# Mutating a minibinder against the toxin RelE

The target was the addiction module toxin RelE from Sphingomonas.

Target sequence: MRPVTWAPRAKADLARIDVFYAERDPDFADEIGRAAIAASRFLGEFPAAGPIVDRDARKWRIAETDFLLLYRITFTGVEILRVRHGREDWQRAEP

Starting minibinder: DEEFFRKLRERLEEAAPGASPEKIEKIYEALRYHFSNVLANDPAEYGDEDFYEVFKEIFDFYGAKVSEERIRAFAKAIMALL

All structures and outcomes described here were computed, and none was measured in an experiment.

## Round 1: E57->Q

Binder E57, in helix 3, lay against target F46 and A48 and hydrogen-bonded to the A48 backbone. With glutamine in its place, predicted binding was essentially unchanged, and the starting design remained the parent sequence. Q57 made the same contacts. Glutamine has the reach of glutamate without its charge, so the charge appeared to matter little here.

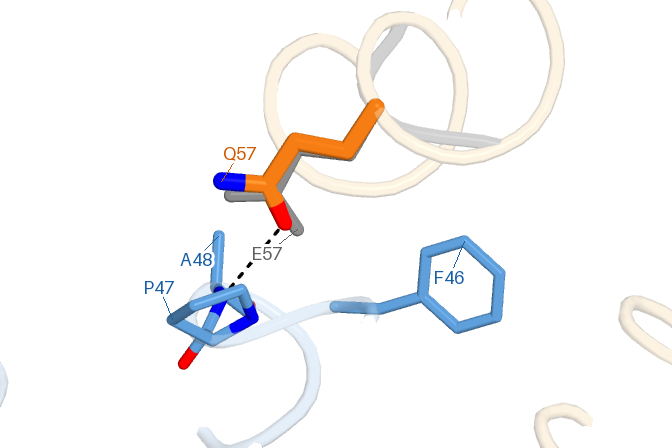
E57->Q beside target F46, P47 and A48, with the old side chain in gray, the new one in orange and target residues in blue. Only one of the repeated predictions is pictured each time, with dashes for its possible hydrogen bonds; only those that persist from model to model count as bonds in the text.

## Round 2: N37->F + Y46->V

In binder helix 2, N37 touched target W60 and R61 and hydrogen-bonded to the R61 backbone, while binder Y46, in a loop, rested on target P51. Predicted affinity decreased sharply, and both mutations were dropped. The complex could not be modelled reliably. Phenylalanine may have been too bulky, or valine too short to reach P51, but the two effects could not be separated.

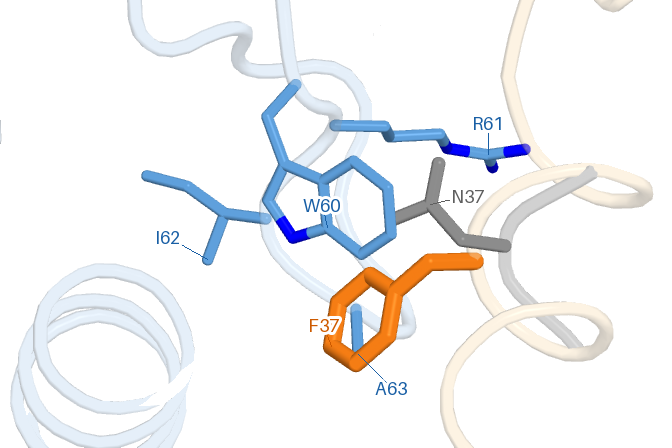
N37->F, with the variant laid onto the parent's pose, near target W60, R61, I62 and A63.

## Round 3: N37->E

This round changed only binder N37, the neighbor of target W60 and R61. Glutamate was computed to be unfavorable and was not kept. No dependable binding geometry emerged, which left the cause uncertain. An acid might seem a natural partner for arginine, but the original hydrogen bond went to the R61 backbone, and a charge may be costly to bury beside W60.

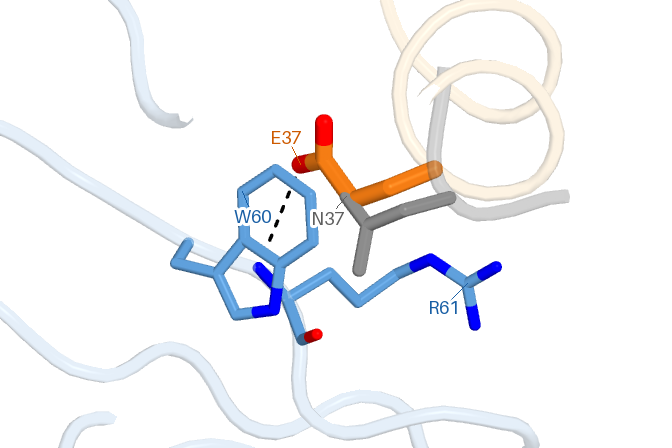
N37->E next to target W60 and R61.

## Round 4: E57->V

Valine replaced binder E57, which contacted target F46 and both touched and hydrogen-bonded to A48. Predicted binding was greatly reduced, so the parent sequence stood. The variant's placement was too uncertain to read contacts from. Valine is short and has no polar tip, so it presumably could not maintain the bond to the A48 backbone.

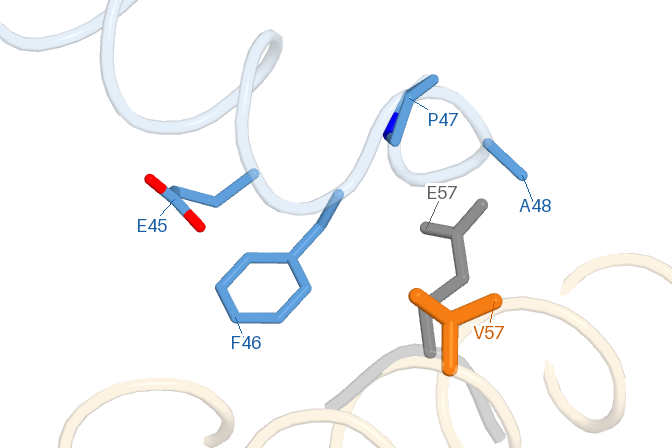
E57->V near target E45, F46, P47 and A48.

## Round 5: E45->L

Binder E45, a loop residue, formed a salt bridge with target K59. Changing it to leucine decreased predicted affinity, and the glutamate was retained. L45 leaned on target P51, and binder F61 picked up a contact with the target's own E45. These additions apparently did not make up for the lost charge pair.

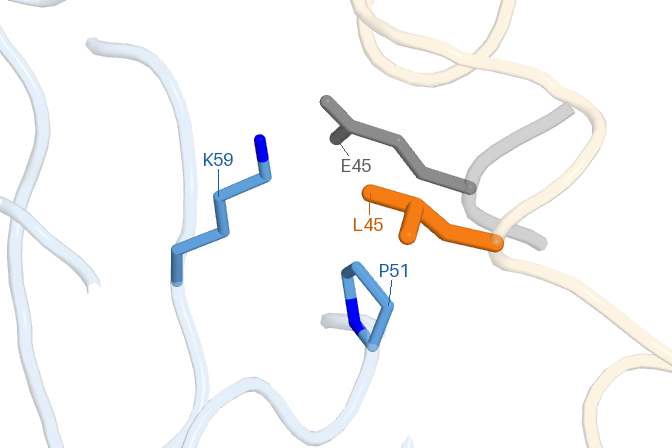
E45->L with target P51 and K59.

## Round 6: N37->I

Isoleucine was tried in place of binder N37, which met target W60 and R61 and bonded to the R61 backbone. Predicted binding improved, and the variant became the parent sequence. I37 gave up the hydrogen bond but kept both neighbors and also reached target A63, while binder Y33 gained a hydrogen bond to W60. A compact hydrophobic side chain probably fitted this largely nonpolar spot better than an amide did.

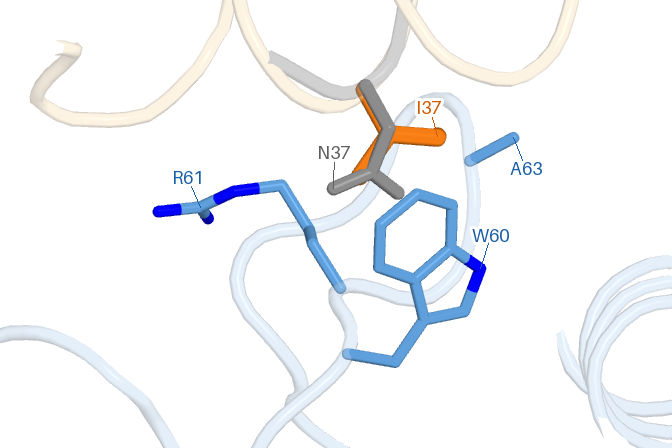
N37->I among target W60, R61 and A63.

## Round 7: A30->G

Binder A30, in helix 2, only grazed target F42 and F46. Glycine was computed to be strongly unfavorable and was discarded. G30 retained just a faint contact with F42, and binder Y33 lost both its packing and its hydrogen bond with target W60. Glycine tends to destabilize helices, so it may have loosened the segment that positioned Y33, about a turn away.

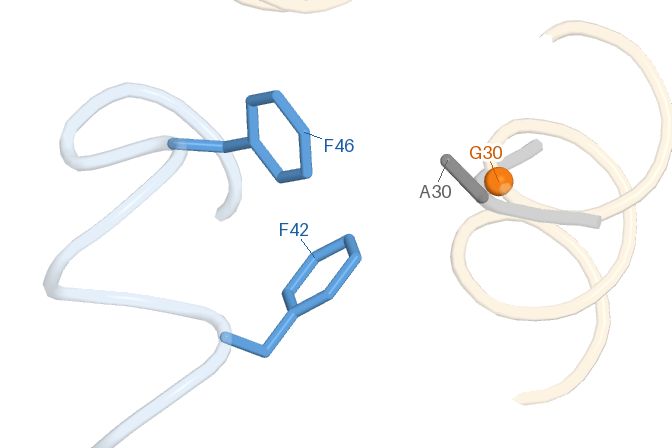
A30->G opposite target F42 and F46.

## Round 8: Y33->F + A40->W

Both positions lay in binder helix 2, where Y33 sat against target F42 and W60 and hydrogen-bonded to W60, and A40 lightly brushed target R61. A large decrease in predicted affinity followed, and the pair was set aside. The model offered no trustworthy arrangement of the complex. Removing the tyrosine hydroxyl could have been responsible, as could crowding R61 with a tryptophan, but neither was tested alone.

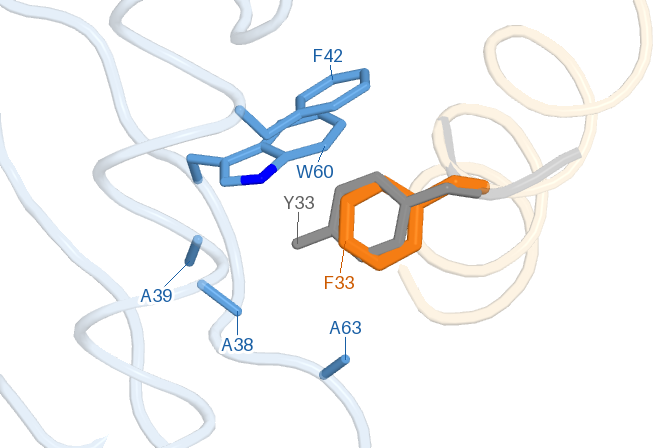
Y33->F surrounded by target A38, A39, F42, W60 and A63.

## Round 9: I37->F + E57->D

Binder I37 contacted target W60, R61 and A63, and binder E57 met target F46 and A48, bonding to the latter's backbone. Together the mutations reduced predicted binding severely, and neither was carried forward. Again the binder could not be placed with confidence. Aspartate may have been too short for the backbone bond. Phenylalanine at position 37 had now appeared in two unfavorable pairs, which cast suspicion on it without isolating its effect.

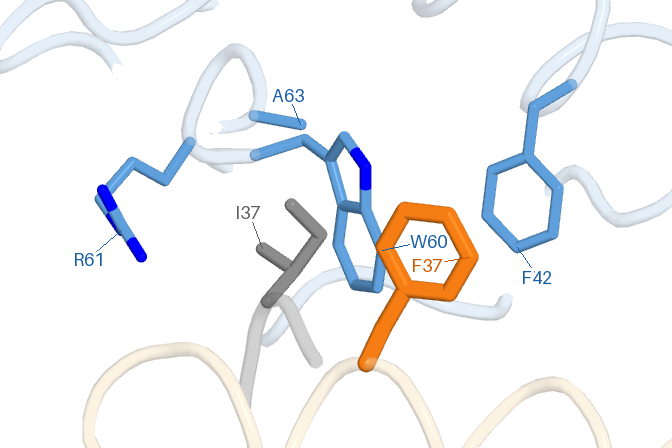
I37->F near target F42, W60, R61 and A63.

## Round 10: E57->N

Asparagine was substituted for binder E57, the partner of target F46 and the A48 backbone. Predicted affinity decreased steeply, leaving the parent sequence as it was. N57 still touched F46 but no longer engaged A48. Binder H34 also lost its hydrogen bond to the target A49 backbone, and binder E53 its salt bridge with target R58. Since glutamine, one methylene longer, had been tolerated, insufficient reach was the likely problem.

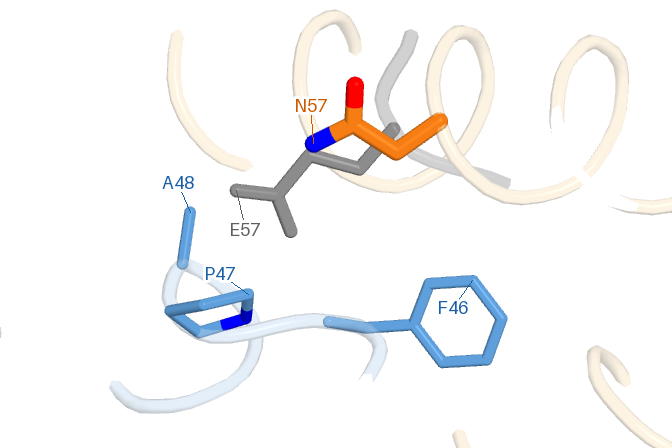
E57->N beside target F46, P47 and A48.

## Round 11: N41->S + E57->Q

Binder N41, in helix 2, lay against target R61 and hydrogen-bonded to it, while binder E57 held its contacts with target F46 and A48. Predicted binding improved greatly, and both mutations entered the parent sequence.

S41 kept a hydrogen bond to R61 without the packing, Q57 reproduced the contacts of glutamate, and binder H34 lost its bond to the target A49 backbone. These changes did not explain the gain. E57->Q had been neutral in round 1, which hinted at a role for serine, but that test preceded I37, and N41->S was never tried alone.

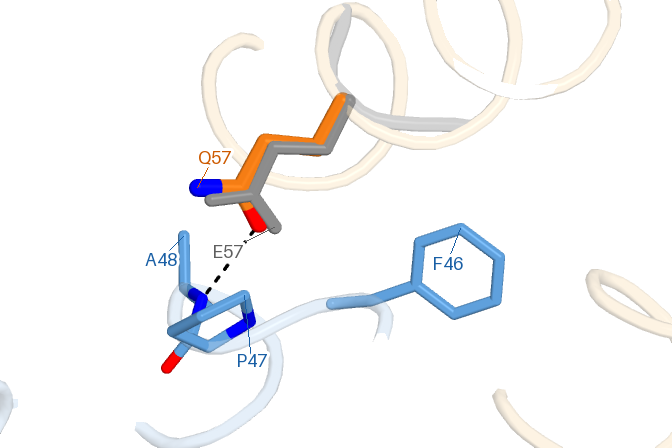
E57->Q alongside target F46, P47 and A48.

## Round 12: I37->N

Binder I37, nestled against target W60, R61 and A63, was returned to the original asparagine. The reversal was computed to be unfavorable, so isoleucine stayed. N37 recovered its bond to the R61 backbone, and binder H34 its bond to the target A49 backbone. However, the A63 contact disappeared, as did hydrogen bonds from binder Y33 to W60 and from binder S41 and the A40 backbone to R61. As in round 6, isoleucine seemed to help seat the surrounding helix.

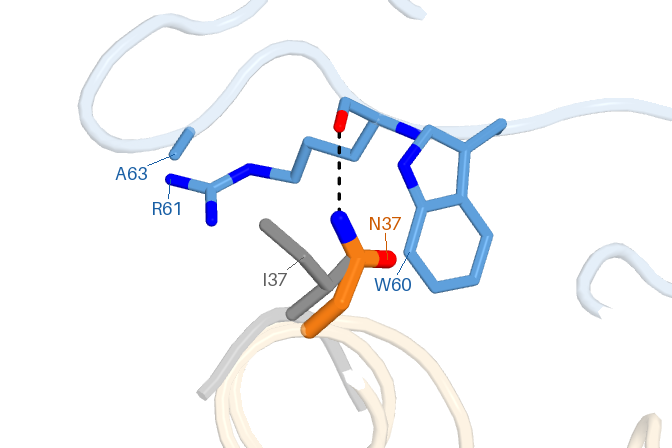
I37->N with target W60, R61 and A63.

## Round 13: Q57->V

Binder Q57 rested on target F46 and A48 and hydrogen-bonded to the A48 backbone. With valine there, predicted affinity decreased markedly, and glutamine was kept. V57 touched only F46. This supported the interpretation of round 4: hydrophobic contact with F46 was apparently not enough without a polar group long enough to reach A48.

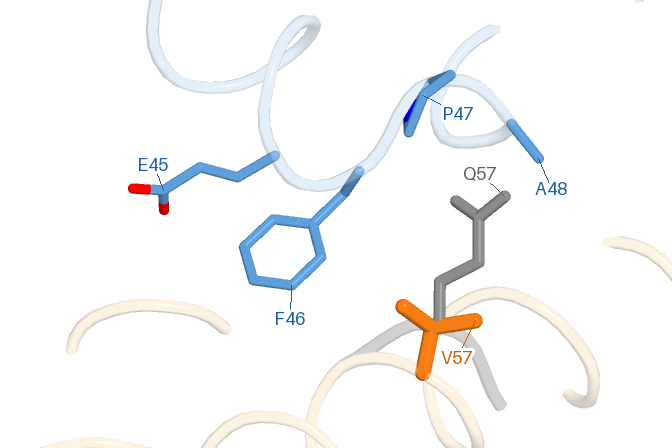
Q57->V near target E45, F46, P47 and A48.

## Round 14: S41->D

Binder S41 was hydrogen-bonded to target R61. Aspartate left predicted binding about the same, and the parent sequence kept its serine. D41 formed a salt bridge with R61, and binder H34 regained its bond to the target A49 backbone. The extra cost of stripping water from a charged group may have offset these interactions.

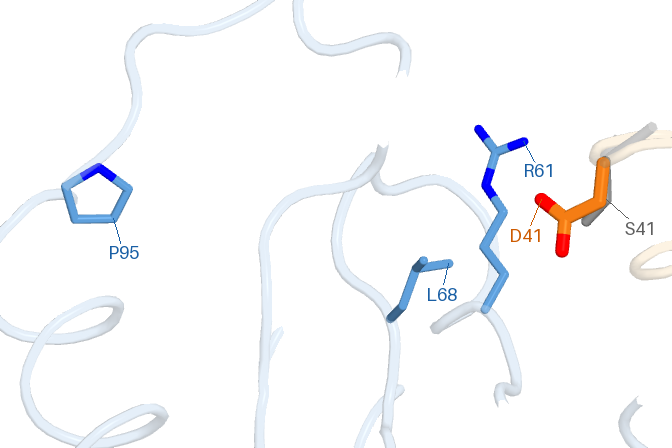
S41->D with target R61, L68 and P95.

## Round 15: A30->E

Glutamate took the place of binder A30, which made only glancing contact with target F42 and F46. Predicted binding was reduced, and the mutation was rejected. E30 made fuller contact with F46, but this brought a charge next to a nonpolar ring. Taken with round 7, the result suggested that alanine suited the site by being small, uncharged and favorable to a helix.

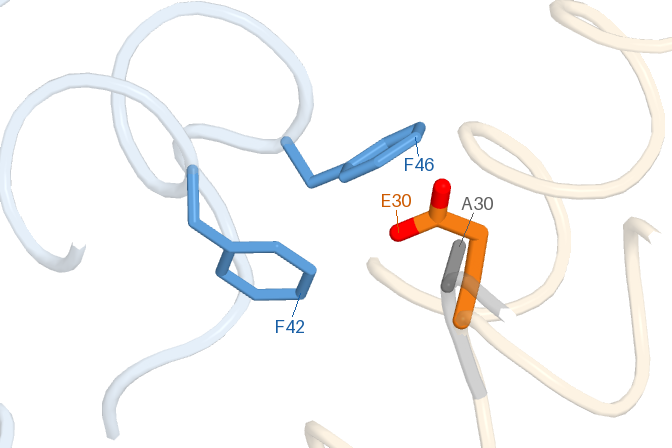
A30->E facing target F42 and F46.

## Round 16: H34->F

Binder H34, in helix 2, sat among target F42, A49 and W60, with no hydrogen bond to A49 in the current parent sequence. Phenylalanine increased predicted affinity and was carried forward. F34 touched the same residues, and new contacts appeared nearby: binder V38 met target W60, binder E45 met target P51, and binder Y46 hydrogen-bonded to the target A49 backbone. A nonpolar ring probably matched these hydrophobic surroundings better than a histidine whose polar atoms lacked a target partner.

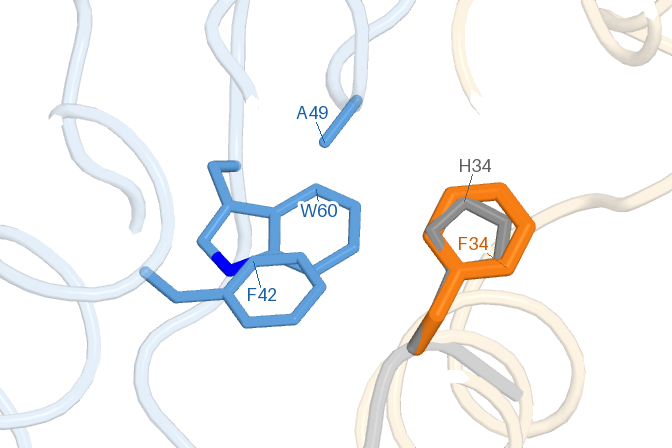
H34->F amid target F42, A49 and W60.

## Round 17: V54->T

Binder V54, in helix 3, covered target A48 and A49. Threonine, similar in shape but polar, was computed to be unfavorable and was not adopted. T54 hydrogen-bonded to the backbones of both alanines and still lay against A49. Yet binder Q57 lost its packing with A48, binder Y46 its bond to A49, and binder V38 its contact with target W60. The new hydrogen bonds seemed to come at the expense of the wider fit.

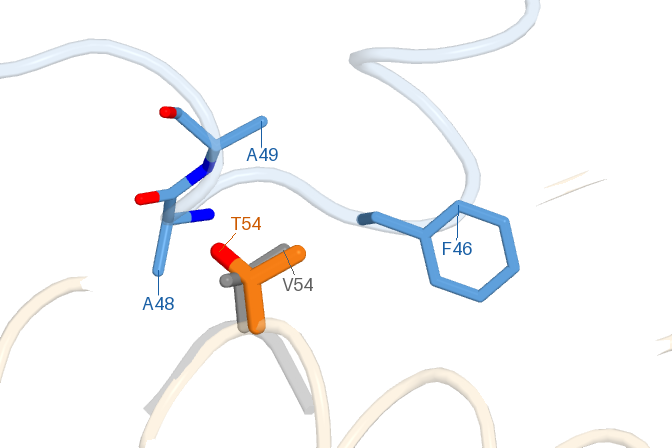
V54->T beside target F46, A48 and A49.

## Round 18: I37->P

Proline replaced binder I37, which touched target W60, R61 and A63 from helix 2. Predicted affinity decreased substantially, and the parent sequence was retained. P37 stayed against W60 and R61 but missed A63. Binder Y33 left W60 entirely and bonded to the target A39 backbone instead. Proline lacks the backbone NH that a helix uses for hydrogen bonding, so it likely distorted helix 2 and displaced Y33.

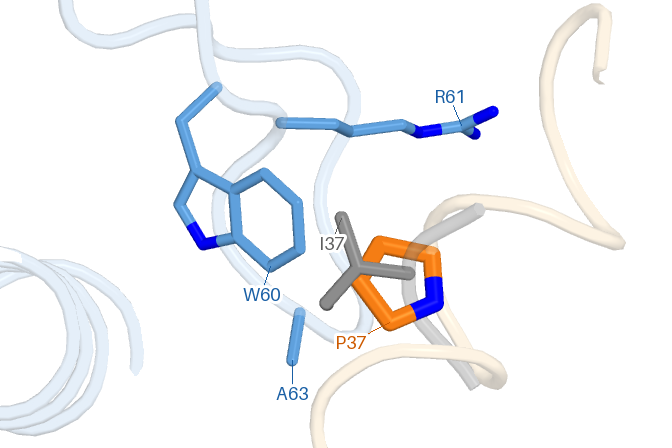
I37->P near target W60, R61 and A63.

## The final design

The best design came from round 16 and carried H34->F + N37->I + N41->S + E57->Q. Its predicted binding was greatly improved over the start, and its interface was modelled with confidence.

Final minibinder: DEEFFRKLRERLEEAAPGASPEKIEKIYEALRYFFSIVLASDPAEYGDEDFYEVFKQIFDFYGAKVSEERIRAFAKAIMALL

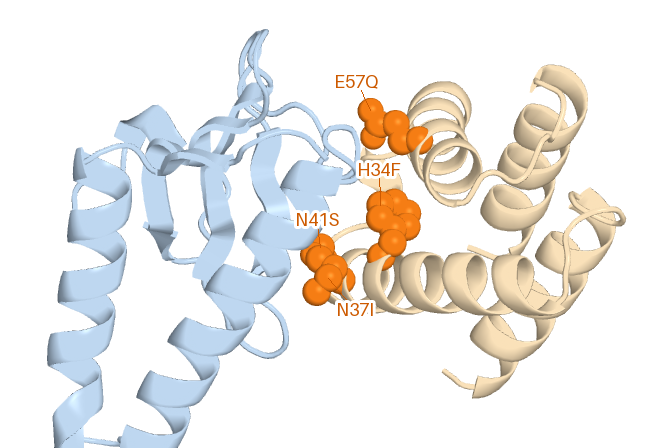
The whole final complex, with the target in pale blue, the binder in pale orange and the side chains that differ from the start as orange spheres.

## What the predictions favored against RelE

The predictions favored hydrophobic coverage of target F42 and W60 by binder helix 2. This meant phenylalanine at position 34 and a compact nonpolar isoleucine at 37, flanked by V38 and by Y33, whose hydrogen bond to W60 was lost in several unfavorable variants. Alanine was preferred at binder position 30, and serine and aspartate served about equally at 41, facing target R61.

Along the target loop from F46 to P51, the models preferred nonpolar valine at binder position 54 and a long polar side chain, glutamine or glutamate, at 57 to reach the A48 backbone. Binder I58, F61 and Y62 also contacted target F46, though they were never varied. In the binder's loop, Y46 engaged target A49 and P51, and E45 was worth keeping for its salt bridge with target K59.

The predictions argued against glycine at 30, proline at 37, glutamate at either, short side chains at 57 and a hydroxyl at 54. Large aromatics at 37 and 40 remained suspect, having been tried only in pairs. Throughout, an added hydrogen bond or salt bridge did not by itself improve predicted binding, and the fit of neighboring residues appeared to matter as much.